# Shaping a nanobody against CheR

How does a protein grip a surface that mixes exposed backbone, nonpolar side chains and charges of both signs? This site on the chemotaxis protein methyltransferase CheR, from Archangiaceae, offers a strand edge beside a helix bearing glutamates and an arginine.

Target sequence: MENSGTPHRSVLLVEDDPANWLTLSAVLEEAGFTVAVAESLPQAGQLLEGQPRYDAVLMDWSLGDGDARELIPLVRRRVPAAKIVLVSGQGRAAPPVQVDAVFHKGAHVDELLACLERLLSPGRG

Starting nanobody (VHH): EVQLVESGGGVVQPGGSLRLSCAASGFTFSNYWMEWVRQAPGKGPEWVSSIAPKGSAILYADSVKGRFTISRDNSKNTLYLQMNSLRPEDTALYYCARGPESGKFGPPGYYDYSSQGTLVTVSS

Computed backbone of the complex, before any changes:
Amino acid sequence: MENSGTPHRSVLLVEDDPANWLTLSAVLEEAGFTVAVAESLPQAGQLLEGQPRYDAVLMDWSLGDGDARELIPLVRRRVPAAKIVLVSGQGRAAPPVQVDAVFHKGAHVDELLACLERLLSPGRG
Amino acid sequence: EVQLVESGGGVVQPGGSLRLSCAASGFTFSNYWMEWVRQAPGKGPEWVSSIAPKGSAILYADSVKGRFTISRDNSKNTLYLQMNSLRPEDTALYYCARGPESGKFGPPGYYDYSSQGTLVTVSS
Repeated sequence: MENSGTPHRSVLLVEDDPANWLTLSAVLEEAGFTVAVAESLPQAGQLLEGQPRYDAVLMDWSLGDGDARELIPLVRRRVPAAKIVLVSGQGRAAPPVQVDAVFHKGAHVDELLACLERLLSPGRG
Repeated sequence: EVQLVESGGGVVQPGGSLRLSCAASGFTFSNYWMEWVRQAPGKGPEWVSSIAPKGSAILYADSVKGRFTISRDNSKNTLYLQMNSLRPEDTALYYCARGPESGKFGPPGYYDYSSQGTLVTVSS
């Protein structure tokens, strides 16, 4: 079957808490995204080294095994077109890092979808 | 009548910091995305940053990410831009603008009302 044209938008979700990534991946998939999940820094590294095509990488700031912001250089090298969204827990100050967007965990899921739609919009009208 | 009034501009040396404020009135501030936009002398407008109606999502342009922080205080109807590590190329007229209402769409930098602007000059 020929693919007649709507581009699939793909997301890498880096999140070690199954309650969070099950919910987020389901919401994103229902909205039409293809979602890959990495539950740890090493797993995210492996997915990024595999020459993937992600339109966005959503990184939970703190993983149990480290700081997900350490992946930023690898994303910029392997998937330079990807937008990076830092997902921050409530009560944390926004970090001074080079990400395309910040989303505060605990906000309504419709706000995450709005963030992604704006972030991935071509910006030309 | 929608009004946006900005303040906080001025002259600063490279590496310095400034904080801009934008006071909003005449609309339900907490229902709208808010935008910072800048225009360097002789150039067209450049989108800088956006913040969601409740502050839950924040977007930055490539040119400022890691250095600028947008925030809002919905109890005071005020938008802020903290600018750190300023460079001469950040010299511009900075203005705040009202973006899309919650539930509407528009690309980053889309707006229907804007302030007059405050000049930021980064010069040694």

Every structure and binding outcome here comes from computation rather than measurement. Numbering is sequential along each chain, not an antibody scheme.

Initially, binder S56, I58, Y60 and G66 form backbone hydrogen bonds along the target's V97 to H104 stretch. Binder W33 and L59 lean on the helix, and binder E35 forms a salt bridge with target R118. Each design is compared with its parent, the best so far.

## Design 1

Q: Is combining N to K at position 31, I to M at 58, F to Y at 105 and Y to E at 110 deleterious to binding?

A: No; it is predicted to be highly advantageous, and becomes the parent. Flexible M58 keeps the backbone bond and adds packing against target V102 and H104. Y105 reaches target A114 and E117, whereas F105 has no steady partner. Positions 31 and 110 make no lasting contact before or after. The added packing plausibly helps, but no mutation is isolated.

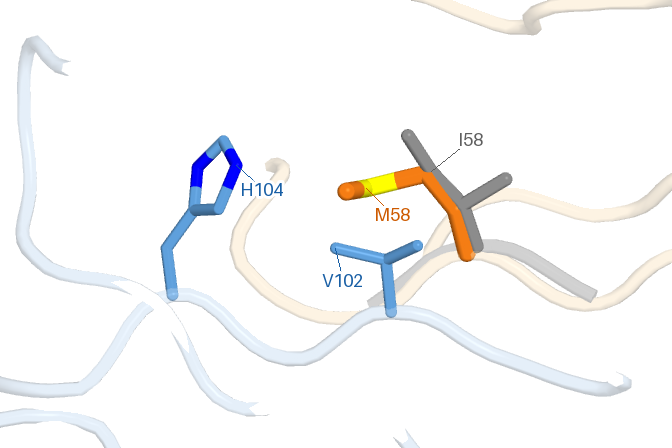
I to M at position 58, old side chain gray and new orange, beside target V102 and H104 in blue. Only one of the repeated predictions is pictured each time, with dashes for its possible hydrogen bonds; the discussion ignores those that don't recur across predictions.

## Design 2

Q: Should we expect L to G at position 59 to leave binding intact, or change it?

A: Expect a change, much for the worse. L59 nestles among target A101, C115, R118 and L119, bridging strand and helix. With glycine no reliable pose emerges, probably because that nonpolar filling is gone.

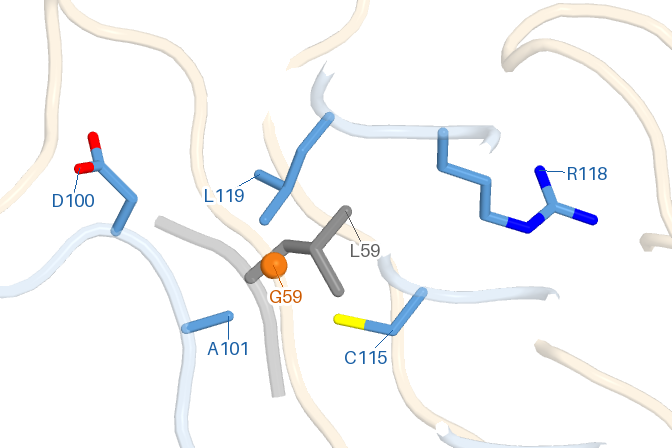
L to G at position 59, with target A101, C115, R118 and L119.

## Design 3

Q: Are W to P at position 33, G to S at 55, Y to V at 105 and G to P at 106 likely to make the binder stickier?

A: No, the prediction is less sticky. P33 loses tryptophan's hold on target A114 and R118, and the smaller V105 only grazes the helix. New contacts, including a salt bridge from binder D62 to target K83, apparently fail to compensate.

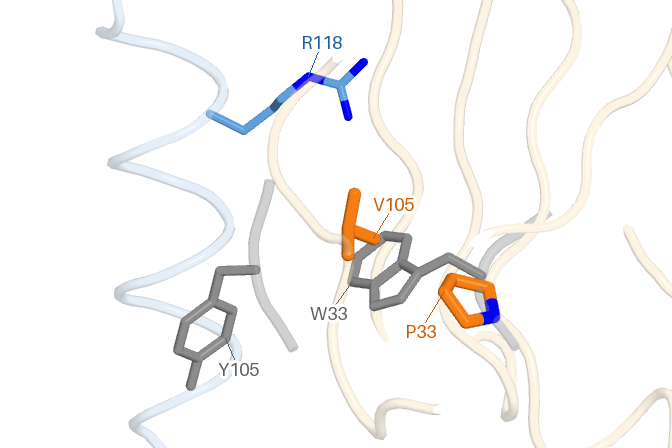
Y to V at position 105 and W to P at 33 near target R118, with the parent overlaid on the new pose.

## Design 4

Q: Is binding enhanced by W to Q at position 33?

A: No, predicted binding is diminished. Packing on target A114 and R118 gives way to hydrogen bonds from binder Q33 and S50 to that arginine, which loses contacts with binder P100 and P107. A broad ring seems worth more here than polar bonds.

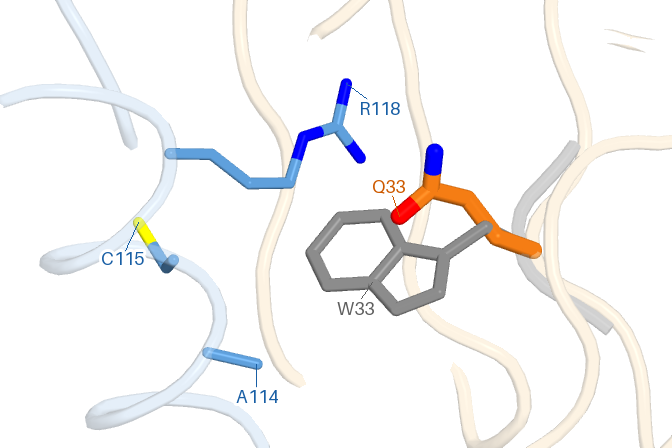
W to Q at position 33, with target A114, C115 and R118.

## Design 5

Q: How would A to N at position 52, A to Y at 57, L to R at 59 and P to Q at 108 change engagement?

A: They greatly weaken modelled engagement, leaving no convincing complex. The parent's alanines sit against target E111, with A57 also meeting target C115, so larger residues may crowd the helix. R59 would also bring positive charge beside target R118.

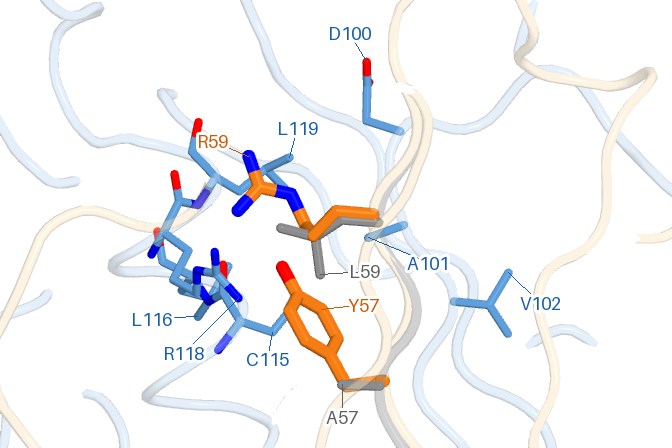
L to R at position 59 and A to Y at 57, overlaid on the parent's pose near target A101, C115 and R118.

## Design 6

Q: Is combining P to V at position 53, S to Y at 56, L to Y at 59 and Y to I at 105 deleterious?

A: Yes, severely so in the prediction, and the binder's placement becomes uncertain. S56 normally touches target F103 and hydrogen-bonds to H104 and E111. Tyrosine may be too bulky there or in leucine's niche, though blame cannot be assigned.

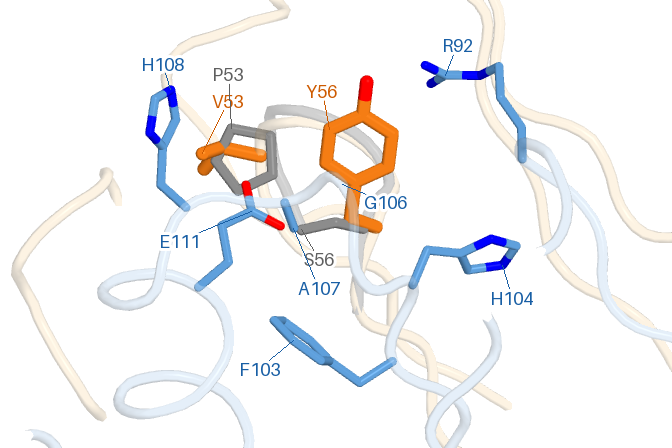
S to Y at position 56 and P to V at 53, with target F103, H104 and E111.

## Design 7

Q: Should we expect K to Y at position 104 to leave binding intact, or change it?

A: Expect a change for the better; this becomes the parent. Lysine has no steady contact, while tyrosine lies against target L113, A114 and E117. Covering that helix surface with a ring appears to outweigh losses elsewhere: binder Y105 leaves target E117, L59 leaves target R118, and S56 trades a hydrogen bond to target E111 for packing.

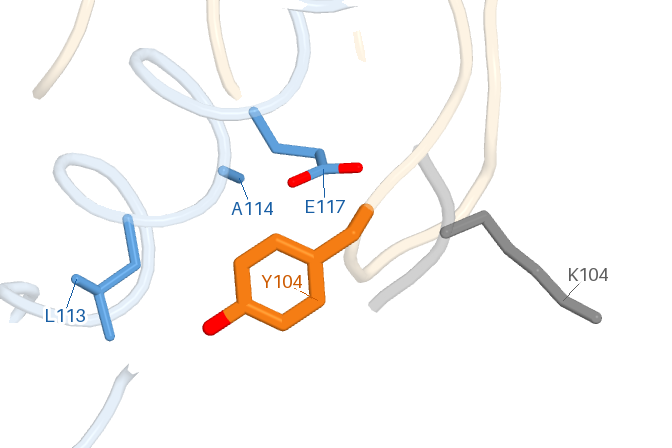
K to Y at position 104 near target L113, A114 and E117, with the old binder overlaid on the new pose.

## Design 8

Q: Are K to G at position 54, G to D at 106, P to S at 107 and Y to F at 111 likely to make the binder stickier?

A: No, predicted binding is about unchanged, and the parent stays. G54 loses packing on target H108 and E111 but keeps the backbone bond to the latter. S107 gives up proline's contact with target S121, while binder 106 stays marginal and 111 stays unengaged. These side chains seem to matter little.

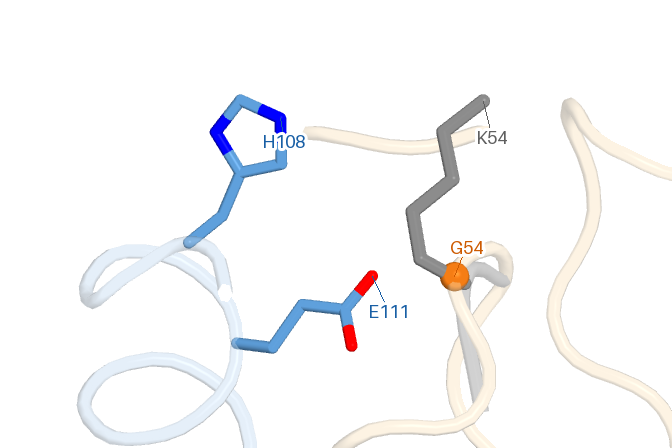
K to G at position 54, with target H108 and E111.

## Design 9

Q: Is binding enhanced by W to I at position 33, P to N at 53, L to M at 59 and G to E at 106?

A: No, computed binding is sharply diminished, without a dependable pose. The parent's P53 and G106 only brush the target, whereas W33 and L59 both meet the helix around target C115, making their replacement the likelier cause.

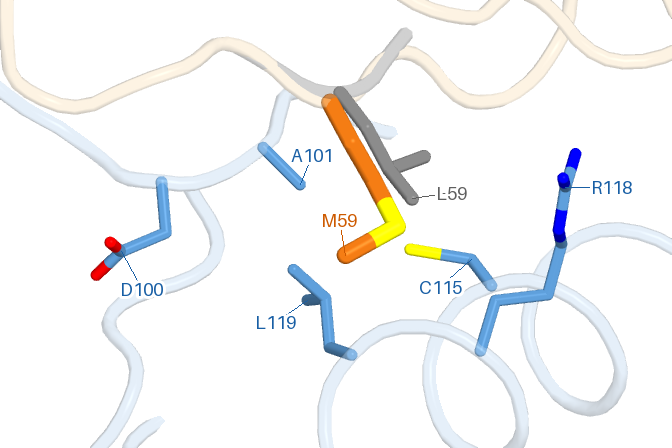
L to M at position 59, overlaid on the parent's pose near target A101, C115 and L119.

## Design 10

Q: How would A to R at position 52, S to H at 56, P to E at 100 and G to A at 106 change engagement?

A: They are predicted to weaken it greatly, and no clear docking results. Arginine and histidine may not fit where small residues meet target E111, and the proline resting on target R118 is also gone.

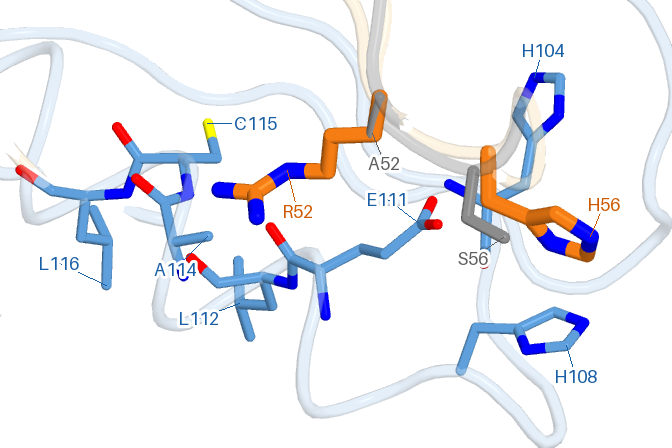
S to H at position 56 and A to R at 52, overlaid on the parent's pose near target H104 and E111.

## Design 11

Q: Is S to D at position 56 deleterious to binding?

A: Yes, it is predicted to be strongly deleterious. D56 retains the backbone bond to target H104 but loses serine's contacts with target F103 and E111. Repulsion from that glutamate is plausible, as is a shortage of room.

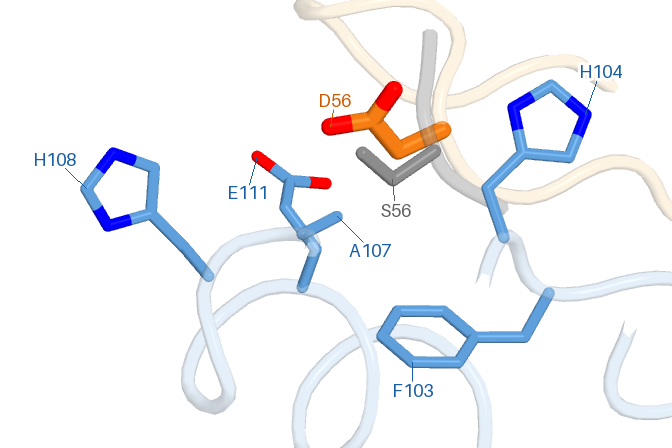
S to D at position 56, with target F103, H104 and E111.

## Design 12

Q: Should we expect W to I at position 33 to leave binding intact, or change it?

A: Expect a large change for the worse, with no trustworthy pose. Tryptophan spans target A114, C115 and R118. Being nonpolar seems insufficient: isoleucine, like glutamine and proline, lacks that wide aromatic face.

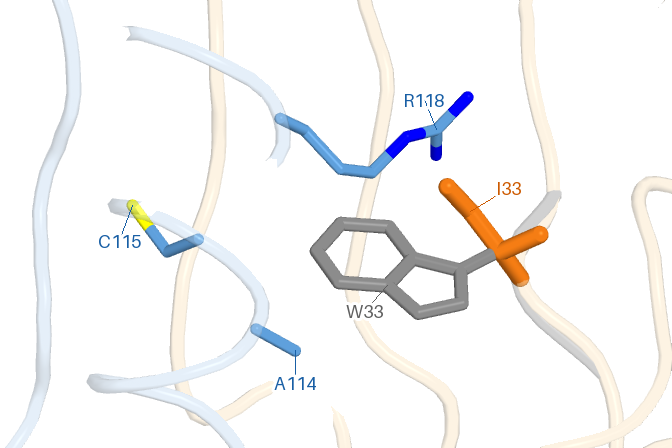
W to I at position 33, overlaid on the parent's pose near target A114, C115 and R118.

## Design 13

Q: Is E to Y at position 35 likely to make the binder stickier?

A: No, it is modelled as far less sticky and cannot be placed reliably. Neutral, bulky tyrosine cannot reproduce the salt bridge to target R118, suggesting that this charge pair anchors the interface.

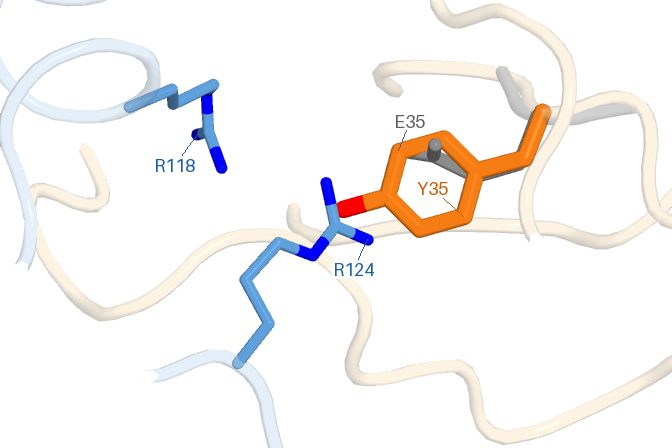
E to Y at position 35, with target R118 and R124.

## Design 14

Q: Is binding enhanced by S to Y at position 56, A to L at 57, M to I at 58 and Y to R at 104?

A: No, predicted binding is greatly diminished, and the arrangement is unresolved. Larger residues at 56 and 57 may crowd target E111, while the methionine on the strand and the position 104 ring on the helix both disappear.

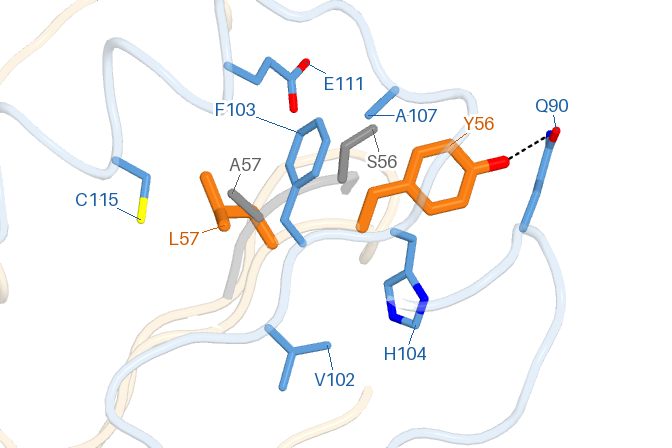
S to Y at position 56 and A to L at 57, with target F103, E111 and C115.

## Design 15

Q: How would W to P at position 33, G to M at 55, S to D at 56 and A to G at 57 change engagement?

A: They weaken computed engagement severely, yielding no credible complex. D56 is already unfavorable alone. Removing the ring from target R118 and the alanine methyl from target C115 probably adds to the cost.

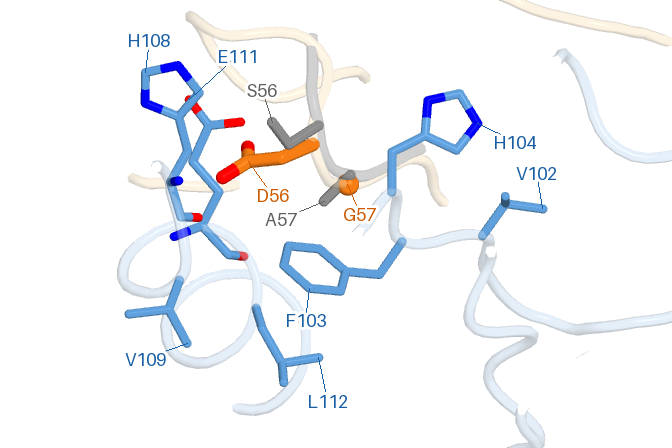
S to D at position 56 and A to G at 57, overlaid on the parent's pose near target F103, H104 and E111.

## What this target wants

Design 7 is the best overall, predicted to bind far better than the start. It carries K31, M58, Y104, Y105 and E110.

Final sequence: EVQLVESGGGVVQPGGSLRLSCAASGFTFSKYWMEWVRQAPGKGPEWVSSIAPKGSAMLYADSVKGRFTISRDNSKNTLYLQMNSLRPEDTALYYCARGPESGYYGPPGEYDYSSQGTLVTVSS

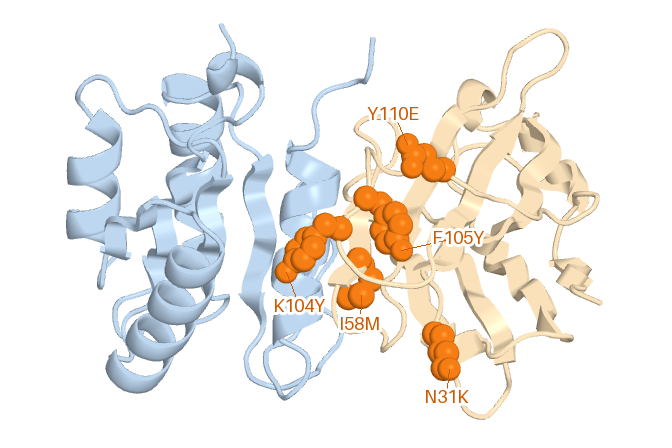
The final complex, target pale blue and binder pale orange, with mutated side chains as orange spheres.

The predictions favor backbone pairing with the target strand together with a grip on the helix. On the binder, that means a broad aromatic at 33, an acid at 35 facing target R118, leucine at 59 and tyrosine at 104. Small, neutral serine suits 56. M58, Y105 and the alanines at 52 and 57 also look favorable, though only from grouped mutations.

The predictions disfavor removing the ring at 33, the acid at 35 or the leucine at 59, putting an acid at 56, and probably adding bulk at 52, 56 or 57.